Chemistry of an antibody interface on a Paenibacillus LexA family protein

The target is a LexA family protein from Paenibacillus, and the sequence used may be only one domain of it. LexA proteins are best known as repressors of the bacterial DNA damage response. The site poses a mixed chemical problem. A helix offers a greasy strip of leucine, alanine and phenylalanine, but acidic side chains flank it, and the nearby loops expose polar backbone. A binder has to bury nonpolar surface without stranding charge or leaving that backbone unsatisfied. Every structure here is modelled, and every effect on binding comes from a computed interface score, not from an experiment.

Target sequence: MSKRDEILAFLSQYNNEKGFSPTVREIGSAVGLKSVSTVQGHLEKLEKQGLIRRIPSSARAIQVISEHKQINEVKVLKHNKGVPSVIQWEGRRYIFDPKG

Starting antibody Fv, heavy chain (HC) and light chain (LC): VH: QVQLPESGPRLVKPSETLSLTCSVSGESIFVVLVWRTWIRQHPGKGLEWIGNILNGVIIYYSPSLKTRLTISIDTSKNQFYLRLNSATAADTAVYYCARFSLSYSVSTKKPYRSAVWGQGTTVTVSS VL: DIVMTQSPLSLPVTPGEPASISCRSSQSVKKFFGKPLLDWYLQKPGQSPQLLIYLASNRASGVPDRFSGSGSGTYFTLKISRVEAEDVGVYYCMQLSDDSITFGQGTKVEIK

The predicted pose of the binder on its target:
Amino acid sequence: MSKRDEILAFLSQYNNEKGFSPTVREIGSAVGLKSVSTVQGHLEKLEKQGLIRRIPSSARAIQVISEHKQINEVKVLKHNKGVPSVIQWEGRRYIFDPKG
Amino acid sequence: QVQLPESGPRLVKPSETLSLTCSVSGESIFVVLVWRTWIRQHPGKGLEWIGNILNGVIIYYSPSLKTRLTISIDTSKNQFYLRLNSATAADTAVYYCARFSLSYSVSTKKPYRSAVWGQGTTVTVSS
Amino acid sequence: DIVMTQSPLSLPVTPGEPASISCRSSQSVKKFFGKPLLDWYLQKPGQSPQLLIYLASNRASGVPDRFSGSGSGTYFTLKISRVEAEDVGVYYCMQLSDDSITFGQGTKVEIK
């Protein structure tokens, strides 16, 4: 398991227990990461994976995405450079070339 | 409480597709850090992992079954599915769906896991 | 490919006596918040498996304190301090990695 999985678990449960998001410093303390920039890097990757959403202007606005809206049953499986690179639609996978 | 009834035909003819449904109740199928899992057990044998869906989106297959195996999800019905093509007598088994989770308690600062298993459904592949 | 190897595969016991089952992995078991992703399950005759021990050493809800787990890295142990008749069945260790789940072969515990 990766530090990102630990961060995801902490985010999910913190929201459940407290009713608001933890700060980046609280996340780092919980998973044993001393650098704020390292935590921010993991949060960016989780966001690109579609597992969390952030409101840029708020330190306590990190939402764990626990339910995908049923919009045409498109599933984003992977991001590349902040853009969906693998999706699933109607039982088929579509892989997008990053240069497109 | 999360419950995971399995359903599908109990008798499958050789060369046909084995198809099973796991109905998830008591939670959304998209709960993060949850493995939605298919496991089987041949008569008198141990447990064999077939494959799973992680976080409602990421699918992993057992290498030994991968070429015949499809696992899929229907979010509107809160169900996930097993399809095993080209069935043979060697696929005769009890099939389980299961839910494995990882979580972390902020208040106690401890990680934990839970597991829920369906009751299992016997599938016989026979002429 | 992590291979999980249990020993013994058959364990006849006298009620009231201790029992011990080992599980060895072909490579170090993954961790979550410093705890090994290694579980123990009991499958009683005619039933689905039930969780006994999670993350190597934690008893699941409702599991009697006569069950305990220990270990790290590649070697793990389940102990029953005093076996009771209701403890018969097949015990499995299970590892969870990023892309797979692997079970041990099972240890059949029975009253002799």

Numbering runs sequentially along each chain. In the starting model, the first heavy-chain loop (CDR-H1) set HC L33 against target D5, L8 and A9, and HC F30 against target E67 and H68. In CDR-H3, HC Y104 covered target A9 and F10, while HC V106 lay among target F10, Q13, Y14 and E17. From CDR-L1, LC F32 and LC F33 reached the start of the target helix, and LC L37 met target M1.

Variant 1. HC V57R probably improved binding, by the model's estimate, and became the current lead. In CDR-H2, V57 had packed only on target L51's distant neighbour L77. R57 instead packed on target L51, and its side chain hydrogen-bonded to the backbone of target G50 and I65. The likely gain is polar: arginine can hydrogen-bond to exposed backbone, and valine's side chain cannot.

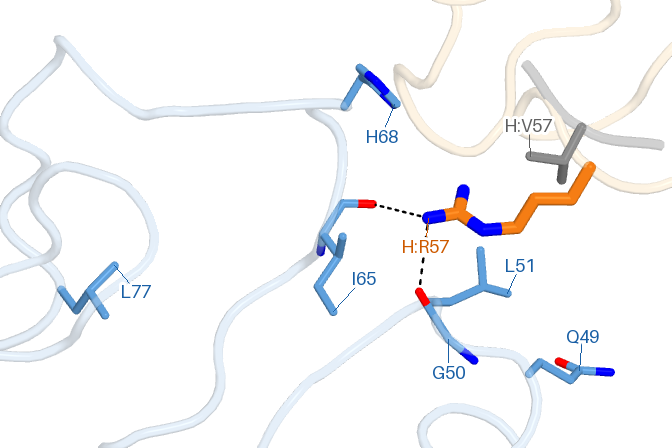
HC V57R, with the old side chain in gray, the new one in orange and target residues including G50, L51, I65 and L77 in blue. The close-ups each come from a single predicted structure, whose polar contacts are dashed; the discussion ignores those that don't recur across predictions.

Variant 2. The binder was altered by HC Y104W + HC V106A + LC G34Y. Its grip on the target was thereby greatly loosened, according to the prediction, and the lead stood. Y104 and V106 had covered the nonpolar face around target A9 and F10, and LC G34 had only brushed target E6. The model gave no reliable placement for the new side chains, so the contacts cannot apportion blame. Alanine's smaller size at 106 may have contributed.

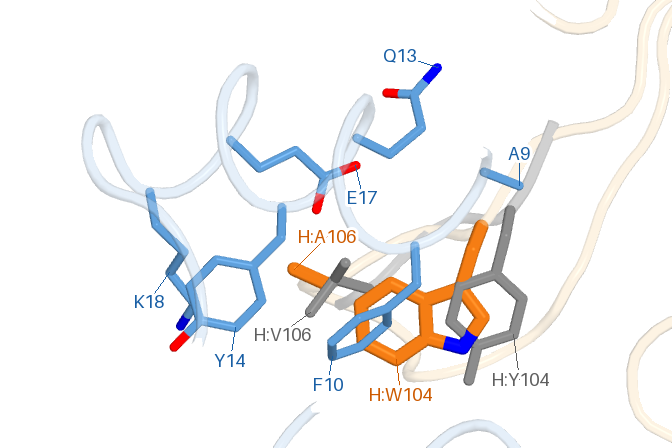
HC Y104W and HC V106A near target A9, F10, Q13, Y14, E17 and K18.

Variant 3. Following HC Y104S, binding to the target was predicted to be reduced, and the lead was kept. The tyrosine had packed on target A9 and F10; the serine made only slight contact with target A9 and Q13. A small polar side chain probably covers too little of this nonpolar patch.

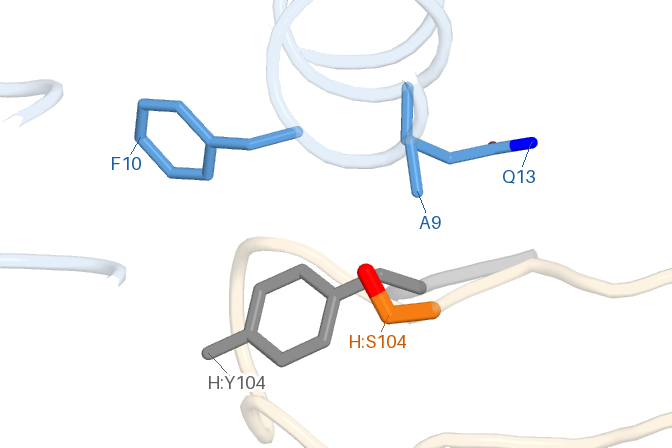
HC Y104S near target A9, F10 and Q13.

Variant 4. Following HC S105K + LC K31W + LC F33K, the modelled binder–target complex showed severely impaired binding, so the lead did not change. F33 had packed on target E6 and V31 while its backbone hydrogen-bonded to E6. S105 had lightly touched target E17, and K31 target M1 and E6. None of the three replacements could be placed with confidence. Loss of the aromatic ring at LC 33 is a plausible contributor, but the substitutions were not separated.

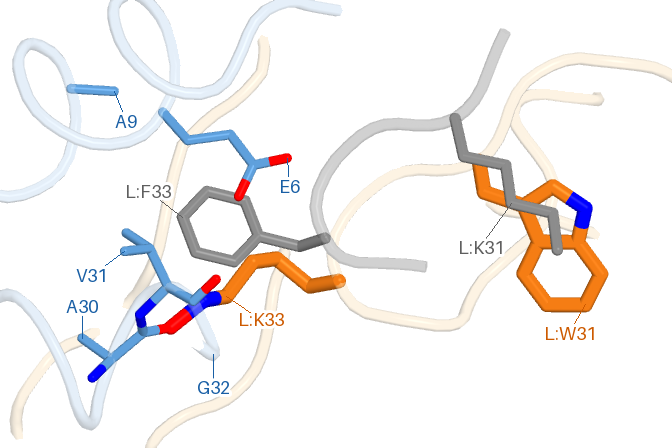
LC K31W and LC F33K near target E6, A9, A30, V31 and G32.

Variant 5. HC F30H + HC S107Y probably impaired binding, by the same estimate, and was not carried forward. H30 kept only faint contact with target S66 and E67, where F30 had packed on E67 and H68. Y107 retained the backbone hydrogen bond to target E17, packed on that residue and added a side-chain hydrogen bond to its backbone. These extra contacts did not rescue the predicted result, and the model does not show which substitution did the harm.

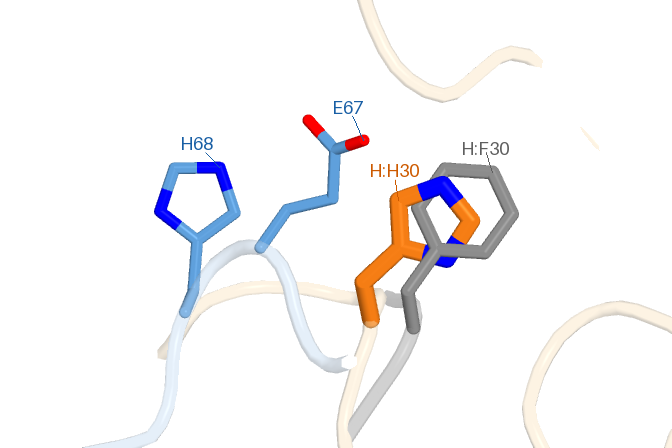
HC F30H near target E67 and H68, with the old binder laid onto the new pose.

Variant 6. The binder was altered by HC L33D + HC V106L. Its grip on the target was thereby much loosened in the model, and the lead remained in place. D33 still packed on target A9 and gained a hydrogen bond to target S12, but lost L33's packing on D5 and L8. L106 kept valine's packing partners, yet the backbone hydrogen bonds from HC 106 and HC S107 to target E17 disappeared. HC W35 and HC L102 also lost their packing on target M1, although LC F32 gained contact with D5. The pair alone cannot divide the cost.

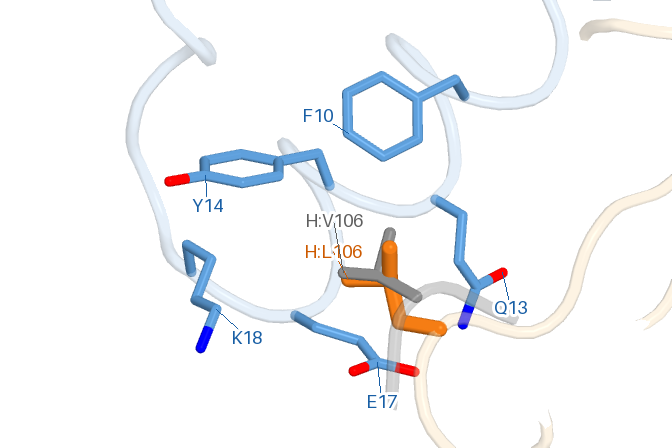
HC V106L near target F10, Q13, Y14, E17 and K18.

Variant 7. Following HC Y104H, binding to the target was predicted to be reduced, leaving the lead as it was. H104 still packed on target A9 and F10, as tyrosine had, but neighbouring HC V106 lost its contact with F10. That loss may be part of the cost; the contacts of residue 104 itself do not explain the result.

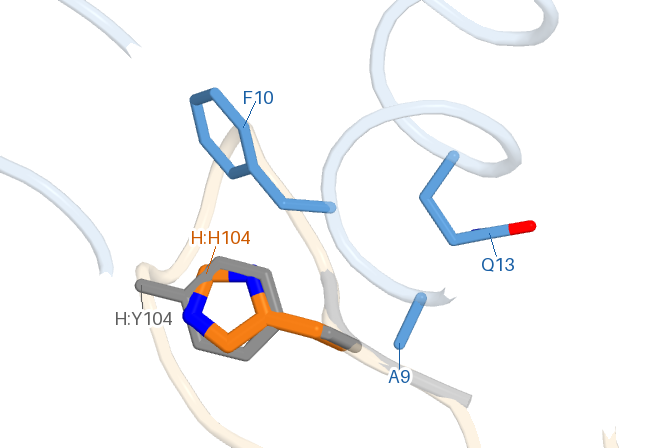
HC Y104H near target A9, F10 and Q13.

Variant 8. Following HC F30P + LC L37F, the modelled complex showed severely impaired binding, and the variant was set aside. P30 only grazed target N16 and H68. F37 lost leucine's packing on target M1 and lightly touched D5 instead, while HC L102 also came away from M1. A new salt bridge from HC R36 to target E67, and packing of HC I58 on target Q49, did not offset the predicted damage. Lost nonpolar contact at M1 is a plausible cause, though not an isolated one.

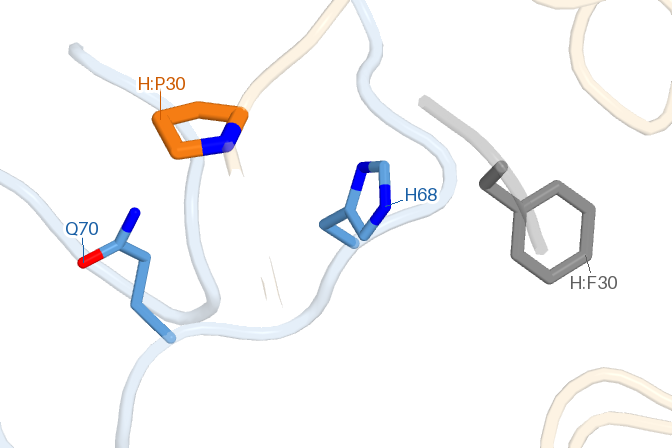
HC F30P near target H68 and Q70, with the old binder laid onto the new pose.

Variant 9. HC L33D probably impaired binding, the model suggested, and the lead held. Here the substitution stood alone: D33 packed on target A9 but lost D5 and L8. The likely reason is that a charged side chain replaced a nonpolar one against a largely nonpolar surface. The predicted loss was smaller than in variant 6, which suggests that adding HC V106L there made matters worse.

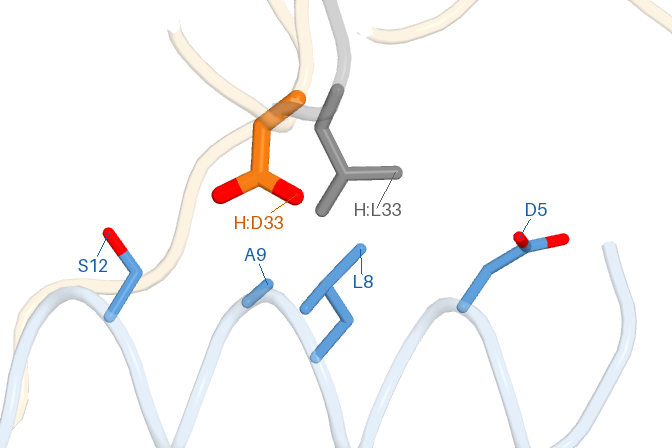
HC L33D near target D5, L8, A9 and S12.

Variant 10. The binder was altered by HC S105E + HC S107K + LC S97K. Its grip on the target was thereby greatly loosened, by prediction, and the lead was retained. S107 had supplied a backbone hydrogen bond to target E17, S105 had skimmed the same residue, and LC S97 had no steady contact. The new side chains had no dependable placement. E105 could have brought like charge towards E17, but S105K had also appeared in a poor combination, so charge at 105 is not a settled explanation.

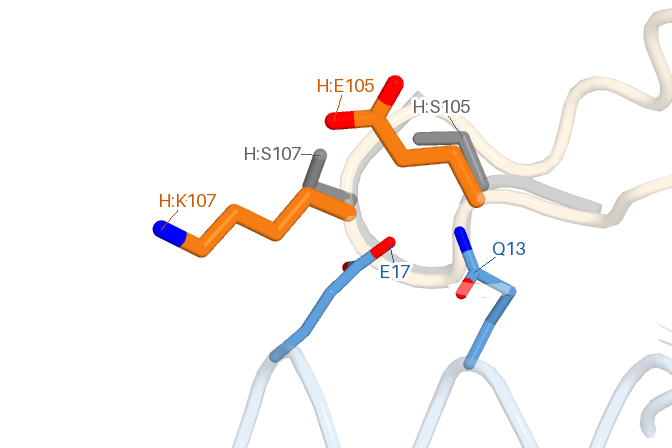
HC S105E and HC S107K near target Q13 and E17, with the variant laid onto the earlier design's pose.

Variant 11. Following HC F30L + HC V31A, binding to the target was predicted to be enhanced, and this variant became the current lead. L30 touched target I65, S66 and E67 only lightly, in place of F30's packing on E67 and H68. A31 preserved the backbone-to-backbone hydrogen bond with target S66. HC Y104 lost its packing on A9. The contacts, if anything thinner, do not explain the gain, and neither substitution can claim it.

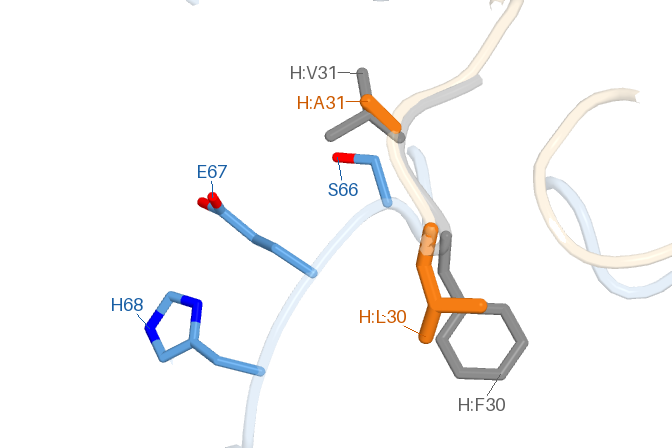
HC F30L and HC V31A near target S66, E67 and H68.

Variant 12. Following LC F33I + LC L96S + LC S97Y, the modelled complex showed severely impaired binding against the new lead, which stayed. F33 had packed on target E6 and V31, L96 had packed on target M1, and S97 had barely reached M1. No replacement had a trustworthy position. Isoleucine is nonpolar but lacks the aromatic ring, whose loss may matter, as may the loss of L96.

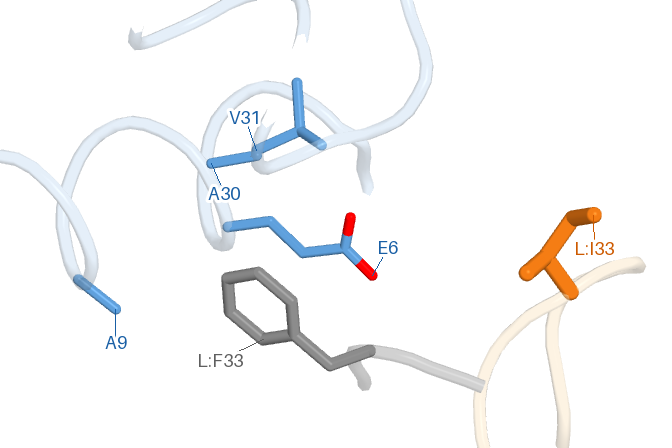
LC F33I near target E6, A9, A30 and V31, with the variant laid onto the earlier design's pose.

Variant 13. HC S107T + LC L37E probably impaired binding, by the computed estimate, and was not adopted. T107 kept the backbone hydrogen bond to target E17 and added one from its side chain; HC S105 gained another to E17. E37, however, lost leucine's packing on target M1 and found no steady partner. Replacing a nonpolar side chain with a charged one there probably contributed.

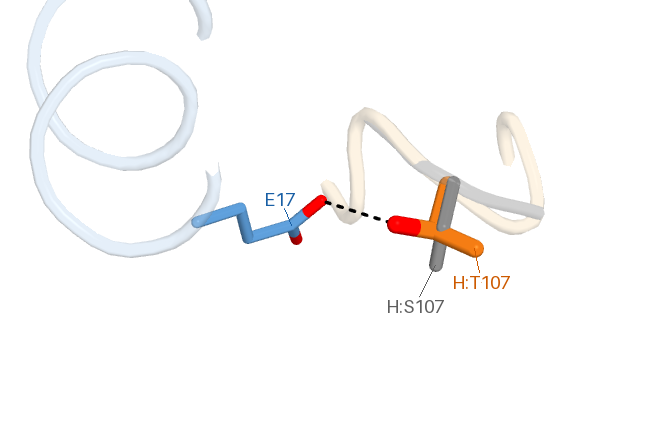
HC S107T near target E17.

Variant 14. The binder was altered by LC K31L. Its grip on the target was thereby kept about as it was, in the model's view, and the lead was not replaced. Lysine and leucine alike made only marginal contact with target M1 and E6, which probably explains why the change in charge mattered so little.

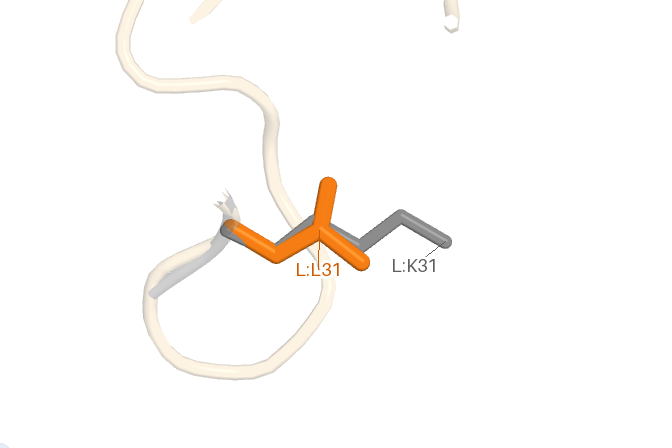
LC K31L, with no target residue close enough to be drawn.

Variant 15. Following LC K30T + LC K31V, binding to the target was predicted to be essentially unaltered, and the lead stayed put. T30 packed on target M1, which K30 had only brushed, but LC D98 lost its own packing there. V31 touched M1 and E6 as lightly as K31 had. The gain and loss at M1 may have cancelled.

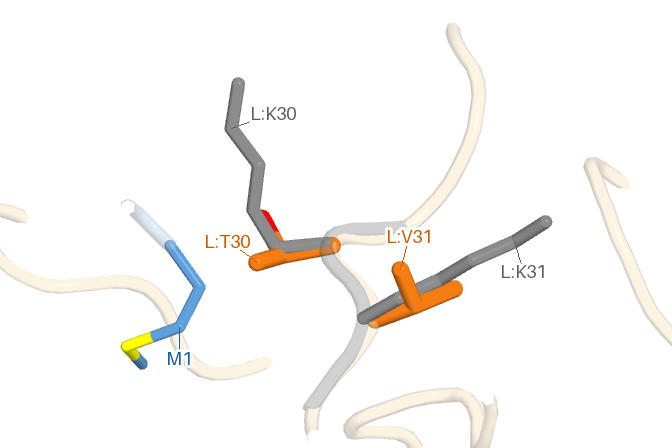
LC K30T and LC K31V near target M1.

Variant 16. Following HC L54F + HC R113G + LC D98E, the modelled complex showed improved binding, and the variant became the current lead. F54 packed on target M1 and D5, where L54 had no steady contact. E98 kept D98's packing on M1 and added a side-chain hydrogen bond to the backbone of target S2, although its negative charge still lay near D5. Residue 113 had no steady target contact before or after. HC L30 gained packing on S66 as HC V32 lost it. The larger aromatic surface of F54 may have helped, but the three were not tested apart.

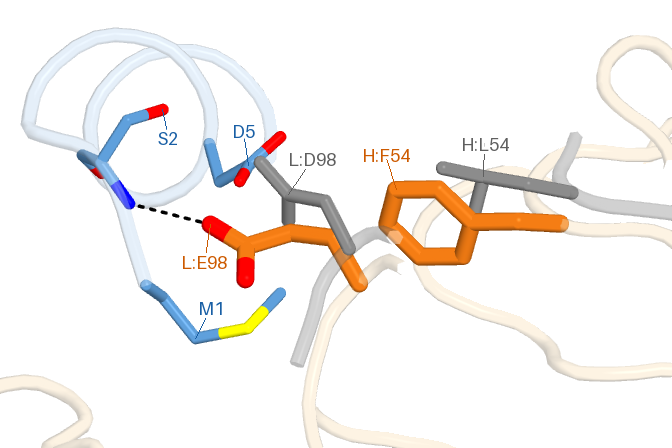
HC L54F and LC D98E near target M1, S2 and D5.

Variant 17. HC L30F + LC F33E + LC E98D probably impaired binding badly, according to the model, and the lead was unchanged. The substitutions put at risk L30's packing on target S66, F33's contacts with E6 and V31, and E98's hydrogen bond to the backbone of S2. No reliable placement emerged for the new side chains. Loss of the ring at LC 33 is again a plausible contributor, but two reversions accompanied it.

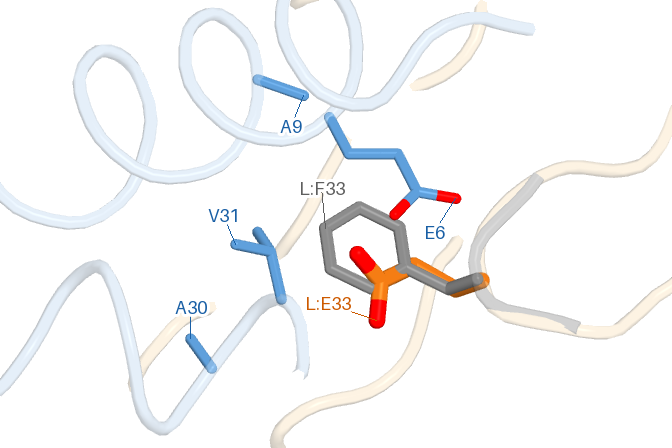
LC F33E near target E6, A9, A30 and V31, with the variant laid onto the earlier design's pose.

Variant 18. The binder was altered by HC L33G. Its grip on the target was thereby loosened, the prediction indicated, and the lead survived. L33 had packed on target L8 and A9; G33 had no steady target contact, and HC L102 lost its packing on M1. Without a side chain, glycine probably left this nonpolar surface uncovered.

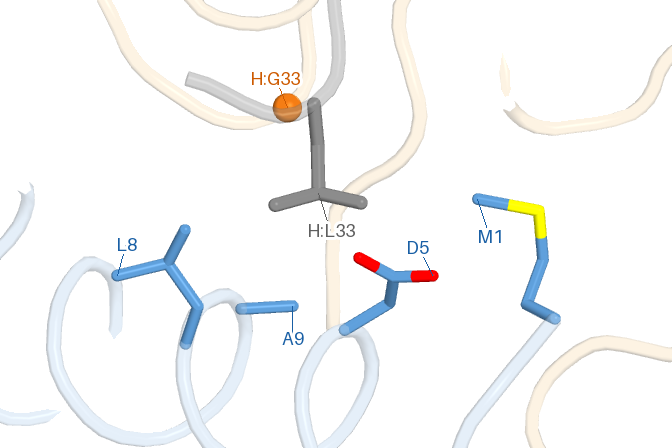
HC L33G near target M1, D5, L8 and A9.

The best design overall was therefore variant 16, which carries HC F30L, V31A, L54F, V57R and R113G with LC D98E. Its predicted binding was far better than the start's.

Final antibody Fv, HC and LC: VH: QVQLPESGPRLVKPSETLSLTCSVSGESILAVLVWRTWIRQHPGKGLEWIGNIFNGRIIYYSPSLKTRLTISIDTSKNQFYLRLNSATAADTAVYYCARFSLSYSVSTKKPYGSAVWGQGTTVTVSS VL: DIVMTQSPLSLPVTPGEPASISCRSSQSVKKFFGKPLLDWYLQKPGQSPQLLIYLASNRASGVPDRFSGSGSGTYFTLKISRVEAEDVGVYYCMQLSEDSITFGQGTKVEIK

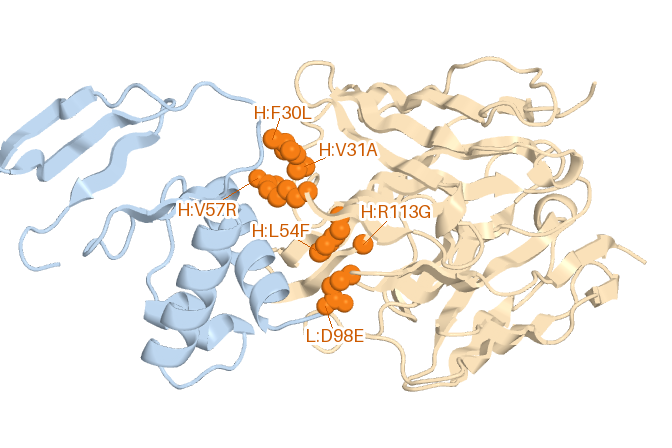
The whole final complex, with the target in pale blue, the binder in pale orange and the side chains that differ from the start as orange spheres.

What this target wants from a binder, as far as the predictions go, is nonpolar cover over the helix and well-placed polar contacts at its edges. The clearest case is HC 33, where leucine against target L8 and A9 was favored over both aspartate and glycine, each tested alone. HC 104 favors tyrosine beside target F10: serine and histidine alone were both predicted to be worse. At HC 57, arginine is favored for its reach to the backbone of G50 and I65.

Other lessons are less certain because substitutions came together. LC 33 seems to want phenylalanine against target E6 and V31, since lysine, isoleucine and glutamate all appeared in much poorer combinations. LC L37 and HC V106 are best left alone for similar reasons, the first for nonpolar contact with M1, the second for its place along F10 to E17. Phenylalanine at HC 54 and glutamate at LC 98 look promising near M1 and S2, but only as part of one combination. Leucine at HC 30 came with a gain that its contacts did not explain.

The predictions advise against putting charge or a very small residue where the helix needs nonpolar cover. They also caution against counting hydrogen bonds alone: extra ones to E17 did not rescue variants 5 and 13. LC 31, by contrast, tolerated leucine, and also valine alongside LC K30T, which makes it a freer position for change.